The binder covers a sheet of strands and its adjoining loops on a DUF38 domain-containing protein from Caenorhabditis, a surface rich in arginine, with exposed tyrosines and leucines.

Target sequence: MQSIRHPEPTHIEITISRRRMYVSLMHRFEVCSLWSIIAEYEKRLLEFYRDDIIGGASVRVMKLGDSRFNIDAPQQPENAIKALVNHMKEVFKLPLIVDFRPNGMNDFLRFIPIFPVCKRFLLYGTEPISSQELKYIEDNVVVEERYNCMIPVN

Starting minibinder, 63 residues: MIRELPPSLRRFVEALIRDHPQLREDIVDAALNEAEYFPDSEEIKRRVYRIIFGSAENSPYLR

Every structure and binding effect here is computed rather than measured. The binder's second helix runs past target R18, R19, R20 and R101, while its third lies near target Y22. Each variant is made from the incumbent, the best design so far.

## Variant 1: E25S/L32E/Y37K/G54Q

In helix 2, E25 pairs with target R44, L32 rests on target R19, and Y37 lies against target R101 and Y124. Loop residue G54 hydrogen-bonds to the backbone of target V31. With these substitutions, predicted binding appears greatly diminished. No reliable pose emerges, though a lysine beside target R101 could plausibly be repelled.

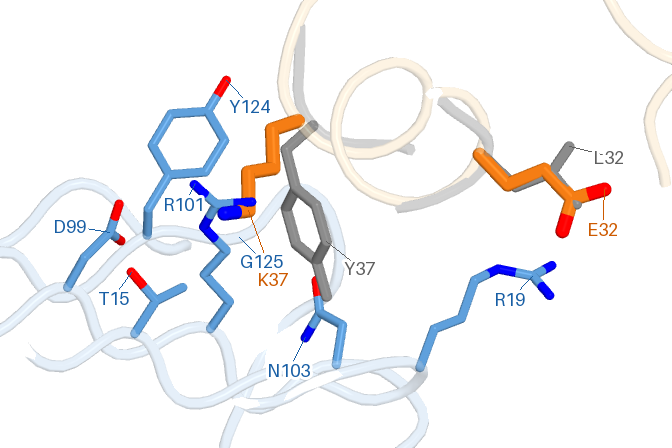
Y37K and L32E overlaid on the incumbent's pose, with old side chains gray, new ones orange, and target residues, including R19, R101 and Y124, blue. Only one of the repeated predictions is pictured each time, with dashes for its possible hydrogen bonds; the discussion ignores those that don't recur across predictions.

## Variant 2: R10L/D26N

R10, in helix 1, has no lasting target contact; D26, in helix 2, pairs with target R20 and hydrogen-bonds to target N70. Following R10L/D26N, the modelled complex is less stable. The binder's placement is uncertain, so contacts cannot tell us which substitution is responsible.

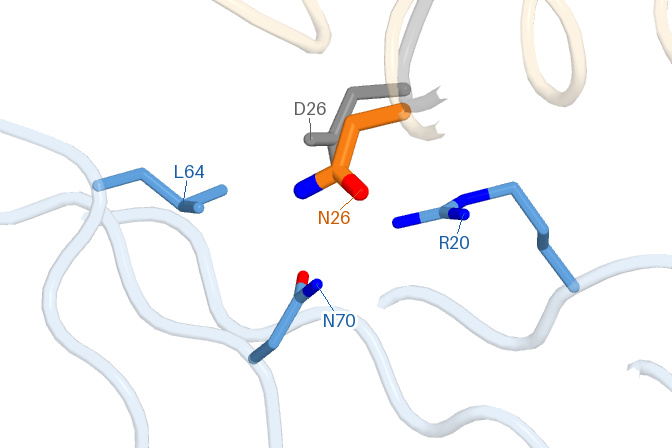
D26N with target R20, L64 and N70.

## Variant 3: E25Q/L32K/E36L/R47K

E25 pairs with target R44, L32 touches target R19, and E36 bridges target R18 and R19. In helix 3, R47 sits near the like-charged target R101. This set is predicted to reduce affinity sharply and yields no dependable pose. Removing an acid and adding a lysine beside target R19 probably spoils the charge match.

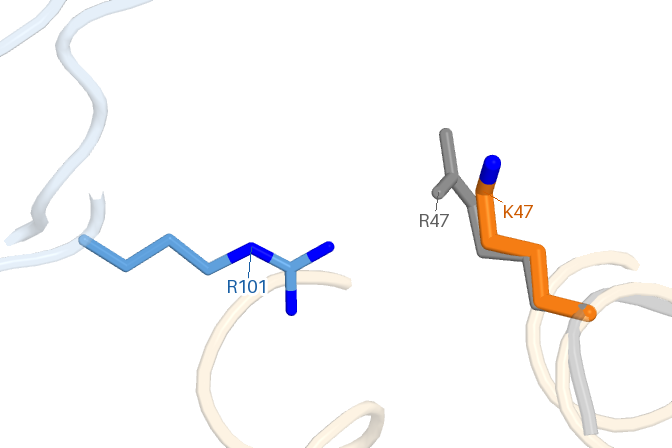
R47K overlaid on the incumbent's pose beside target R101.

## Variant 4: N33I/Y37D/F53S/G54A

N33 hydrogen-bonds to target S17, Y37 covers target R101 and Y124, and G54 meets target V31; F53, in helix 3, has no regular partner. The result is a large predicted affinity loss, with the binding mode unresolved. Isoleucine cannot make asparagine's side-chain hydrogen bond, and aspartate lacks tyrosine's broad face; either may matter.

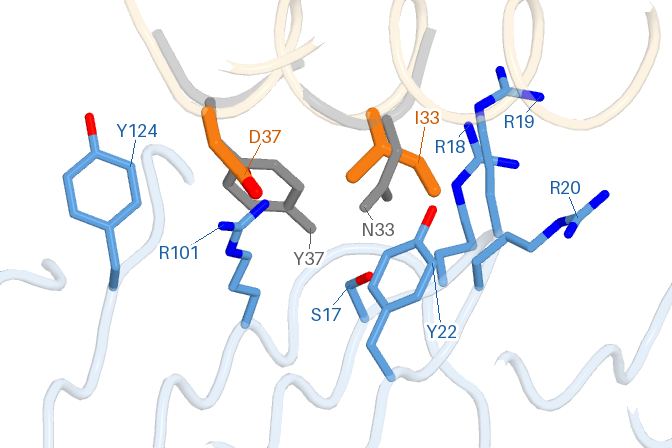
N33I and Y37D overlaid on the incumbent's pose near target S17, R101 and Y124.

## Variant 5: L32R/N33E

Both original residues lean on target R19, and N33 also bonds to target S17. Modelled in complex, the variant is seemingly a much weaker binder, with no settled placement. Arginine facing arginine is one suspect, and the extra length of glutamate another.

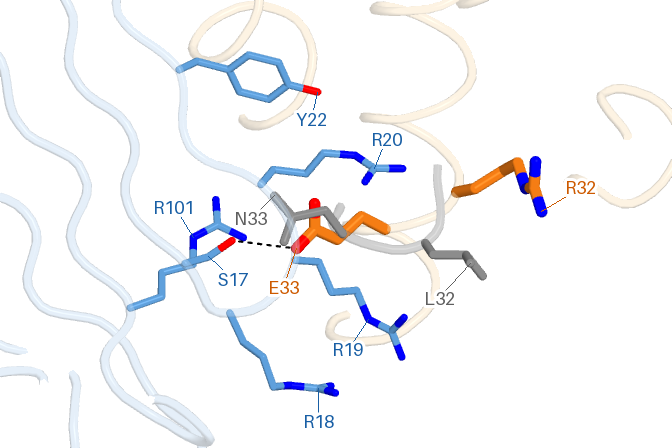
N33E and L32R with target S17, R19 and R20.

## Variant 6: D26S/D29Q/Y37V/F53Y

D26 and D29 form salt bridges to target R20, Y37 contacts target R101 and Y124, and F53 makes no consistent contact. Predicted affinity falls far below the incumbent's. Without a trustworthy pose, I can only suspect the combined loss of two acids and an aromatic ring from helix 2.

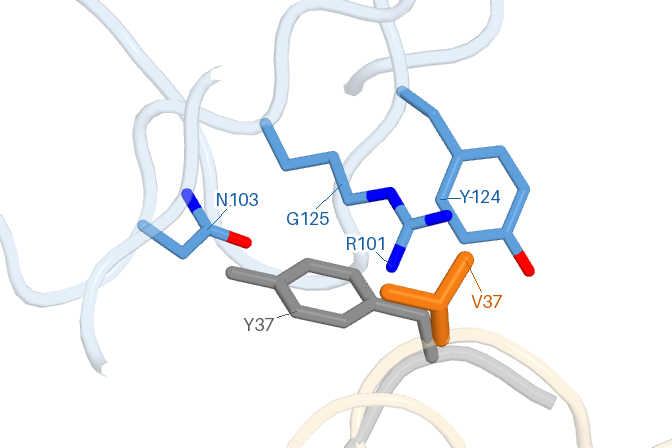
Y37V overlaid on the incumbent's pose near target R101, N103 and Y124.

## Variant 7: D29P/L32M/E34D/F53E

D29, L32 and E34 engage target R20, R19 and R101 respectively, while F53 has no steady partner. In the presence of these substitutions, computed binding appears much diminished, and the pose is undefined. Proline may disrupt helix 2, although its effect is not isolated.

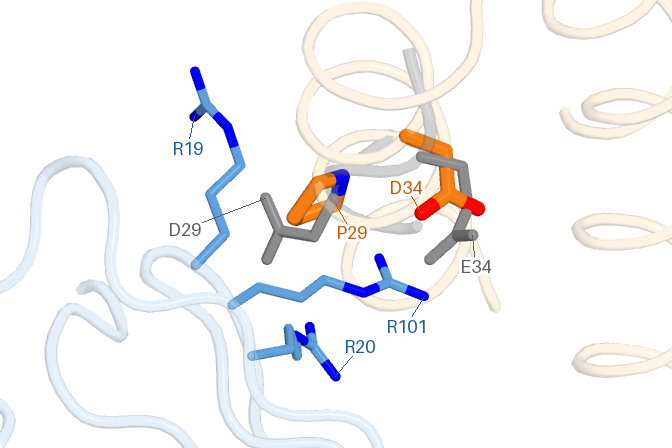
D29P and E34D overlaid on the incumbent's pose near target R19, R20 and R101.

## Variant 8: I51V/I52F

In helix 3, I51 rests on target Y22 and I52 grazes target R68. Following I51V/I52F, the complex is predicted to be far more stable, and this variant replaces the starting design as incumbent.

V51 keeps target Y22, adds target L34, and hydrogen-bonds through its backbone to target R68. F52 only brushes target R20, L64 and R68. Helix 2 adjusts too: D26 reaches target L64, while target R19 gains bonds to binder D29 and N33 and loses its salt bridge to binder E36. The reshaped hydrophobic pair probably seats the whole binder better, but neither substitution can take sole credit.

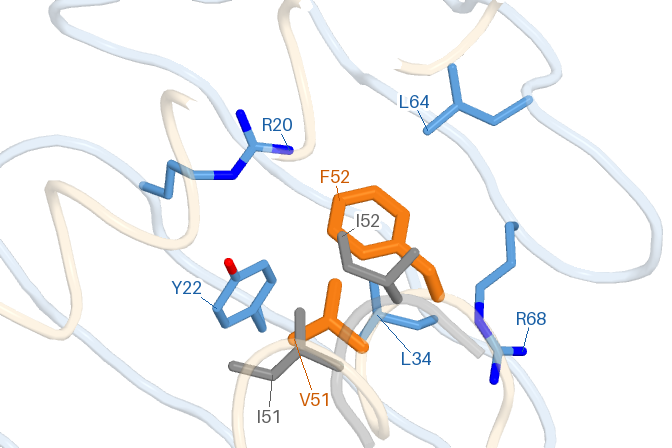
I51V and I52F with target Y22, L34, L64 and R68.

## Variant 9: D26L/D29W/N33W/G54Y

D26, D29 and N33 make a polar network with target S17, R19, R20 and N70, and G54 bonds to target V31. Compared with the incumbent, the variant is predicted to reduce affinity severely. It finds no convincing pose; bulky, uncharged side chains presumably fit poorly among these polar groups.

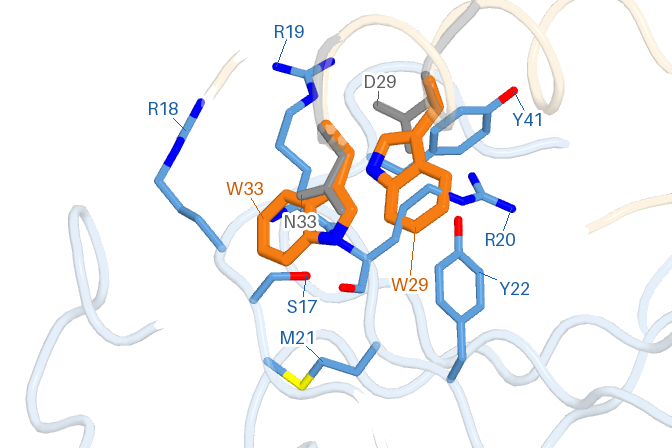
N33W and D29W overlaid on the incumbent's pose near target S17, R19 and R20.

## Variant 10: L32D/Y37D

L32 lies along target R19, and Y37 nestles against target S17, R101 and Y124. The pair gives a large predicted affinity loss and no clear placement. Acids might seem natural here, but arginine also offers a nonpolar stem and a flat face, which leucine and tyrosine likely cover better.

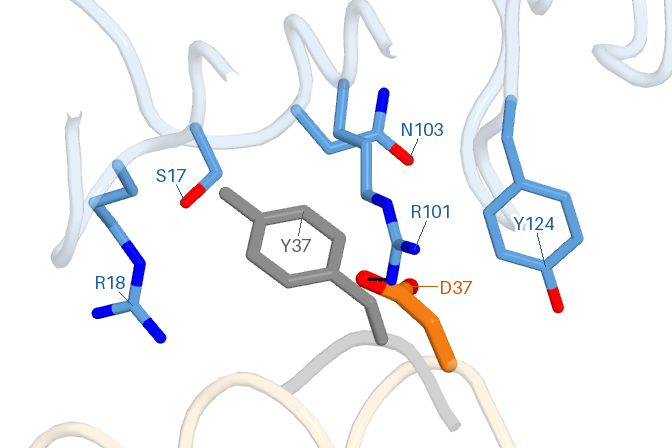
Y37D with target S17, R101 and Y124.

## Variant 11: D26N/V28I/N33D/S55D

D26 contacts target R20, L64 and N70, and N33 contacts target S17, R19 and R20. Loop residue S55 touches target E30, while V28 has no persistent contact. The modelled variant is seemingly a stronger binder, and all four substitutions carry forward.

The pose shifts. D33 retains target S17 and forms salt bridges with target R20 and R101. N26 keeps target N70 and adds a backbone hydrogen bond with target Y22, D55 pairs backbones with target F29, and I28 remains unengaged. Binder Q22, L23 and A30 gain packing as D29 loses its salt bridges. An acid placed between two arginines is an attractive explanation, though the other substitutions may contribute.

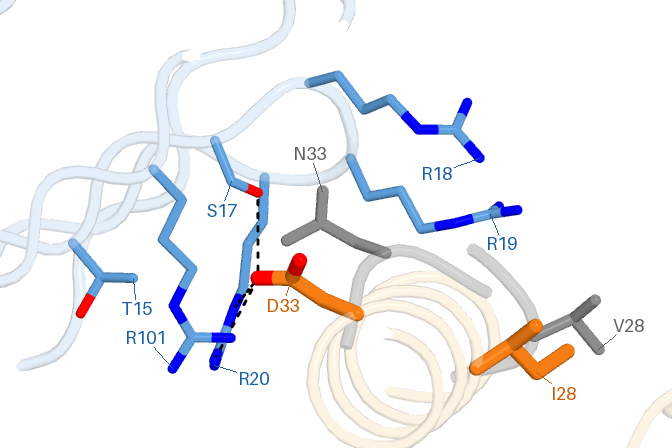
N33D and V28I, with target S17, R20 and R101.

## Variant 12: L23E/N26D/D29A/Y37D

Loop residue L23 rests on target L64 and R68, N26 bonds to target Y22 and N70, D29 skims target R19 and Y22, and Y37 spans target R101 and Y124 through T126. Expected affinity is greatly diminished versus the incumbent.

E23 and D37 form salt bridges to target R68 and R101 respectively, but both positions lose packing, and D33 gives up target R101. D26 bonds to target S36 instead of N70, and A29 remains marginal. The new ion pairs apparently fail to repay what is lost.

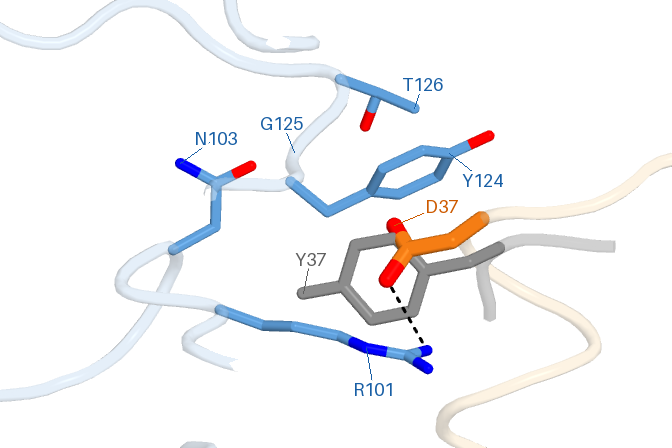
Y37D with target R101, Y124, G125 and T126.

## Variant 13: L32P/D33Q/Y37W/D55M

L32 touches target R19, D33 bridges target R20 and R101, Y37 lies against target Y124, and D55 meets target F29. With these substitutions, modelled binding appears far weaker, and no pose is credible. A proline within helix 2 and the missing charge at 33 are both plausible causes, so tryptophan cannot be judged separately.

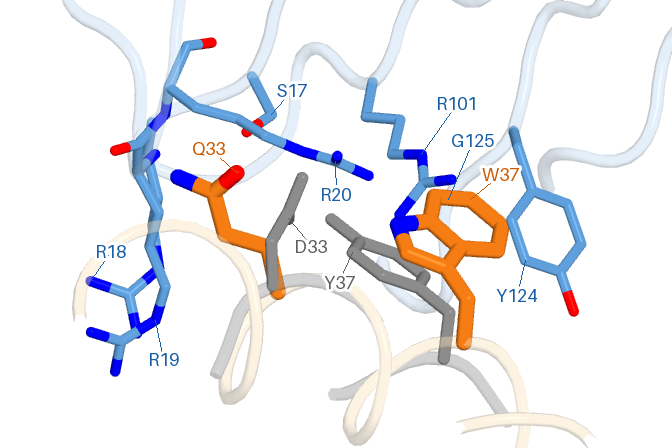
Y37W and D33Q overlaid on the incumbent's pose near target R20, R101 and Y124.

## Variant 14: N26S/D33E

The N26 side chain bonds to target N70, and D33 links target S17, R20 and R101. Following N26S/D33E, the computed complex is less stable. S26 no longer reaches target N70, while E33 keeps target S17 and R20 but loses the bridge to target R101. Since charge is unchanged, side-chain length probably matters at one or both sites.

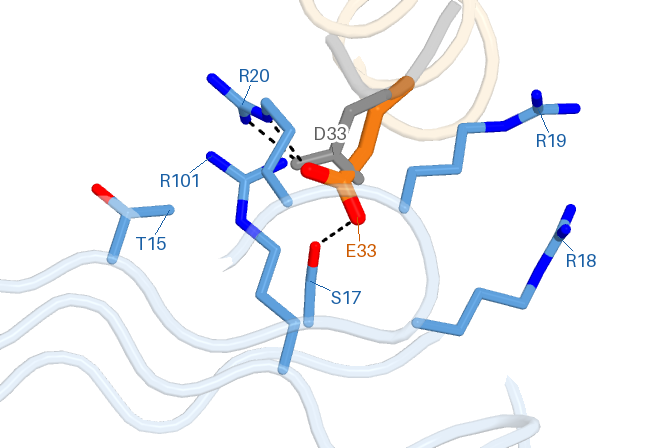
D33E with target S17, R20 and R101.

## Variant 15: A30I/G54Q

A30, in helix 2, sits against target R20, and G54 lightly touches target F29 and V31. The pair is predicted to reduce affinity greatly. I30 adds contact with target Y22, and helix 3 gains contacts with target R68, but Q54 has no stable partner and binder Q22, L23 and N26 each lose an interaction. The larger residue may wedge helix 2 away, or the loop may need glycine's flexibility.

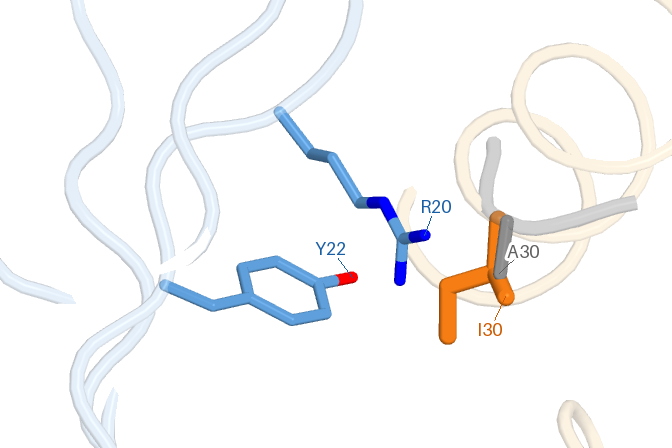
A30I with target R20 and Y22.

## Variant 16: D33G/G54A

D33 engages target S17, R19, R20 and R101, while G54 skirts target F29 and V31. The variant shows a large predicted affinity loss and cannot be placed reliably. Glycine at 33 removes the carboxylate and may loosen the helix, although G54A could also be costly.

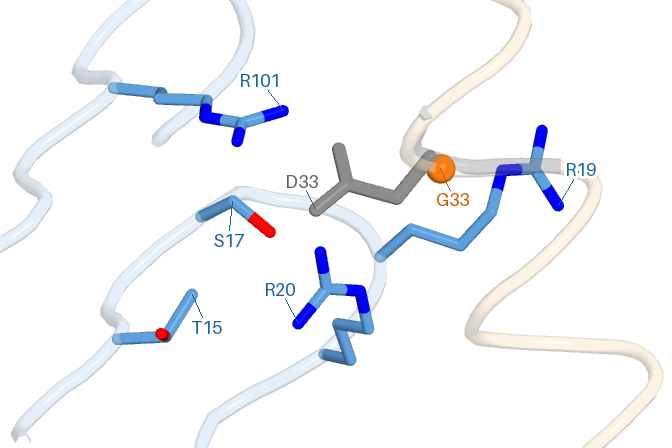
D33G with target S17, R19, R20 and R101.

## What this surface favors

The best design is variant 11, which carries D26N/V28I/N33D/I51V/I52F/S55D and is predicted to bind far better than the start.

Final sequence: MIRELPPSLRRFVEALIRDHPQLRENIIDAALDEAEYFPDSEEIKRRVYRVFFGDAENSPYLR

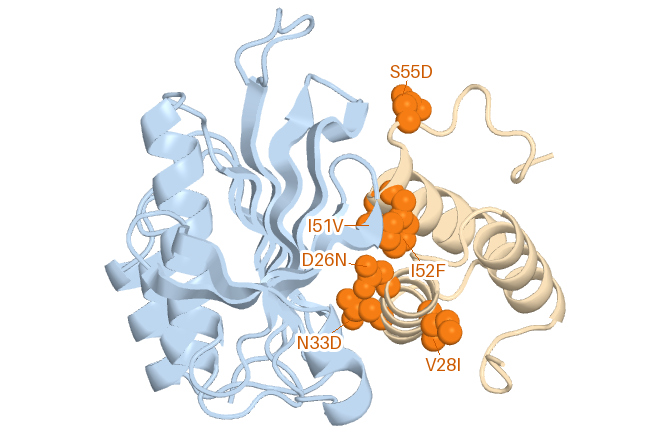
The final complex, with the target pale blue, the binder pale orange, and side chains that differ from the start as orange spheres.

The predictions favor precisely placed acids on binder helix 2: a short aspartate at 33 and a glutamate at 34 for target R20 and R101, and a glutamate at 36 for target R18 and R19. Around them they favor packing, with leucine at 32 along target R19, tyrosine at 37 against target R101 and Y124, and a small alanine at 30 beside target R20. Asparagine at 26 reaches target N70, and leucine at 23 covers target L64 and R68.

On helix 3, the preferred pair is valine at 51 and phenylalanine at 52, which in the final model rest on target Y22 and L34 respectively. Binder R50 pairs with target E13, and the following loop, with glycine retained at 54, meets target F29 through D55.

The predictions disfavor replacing the packing residues at 32 and 37 with charged ones, putting proline in helix 2, adding bulk at 29, 30 or 33, and removing the acid at 33. Because every variant combines substitutions, these preferences are inferred from groups of changes rather than established one position at a time.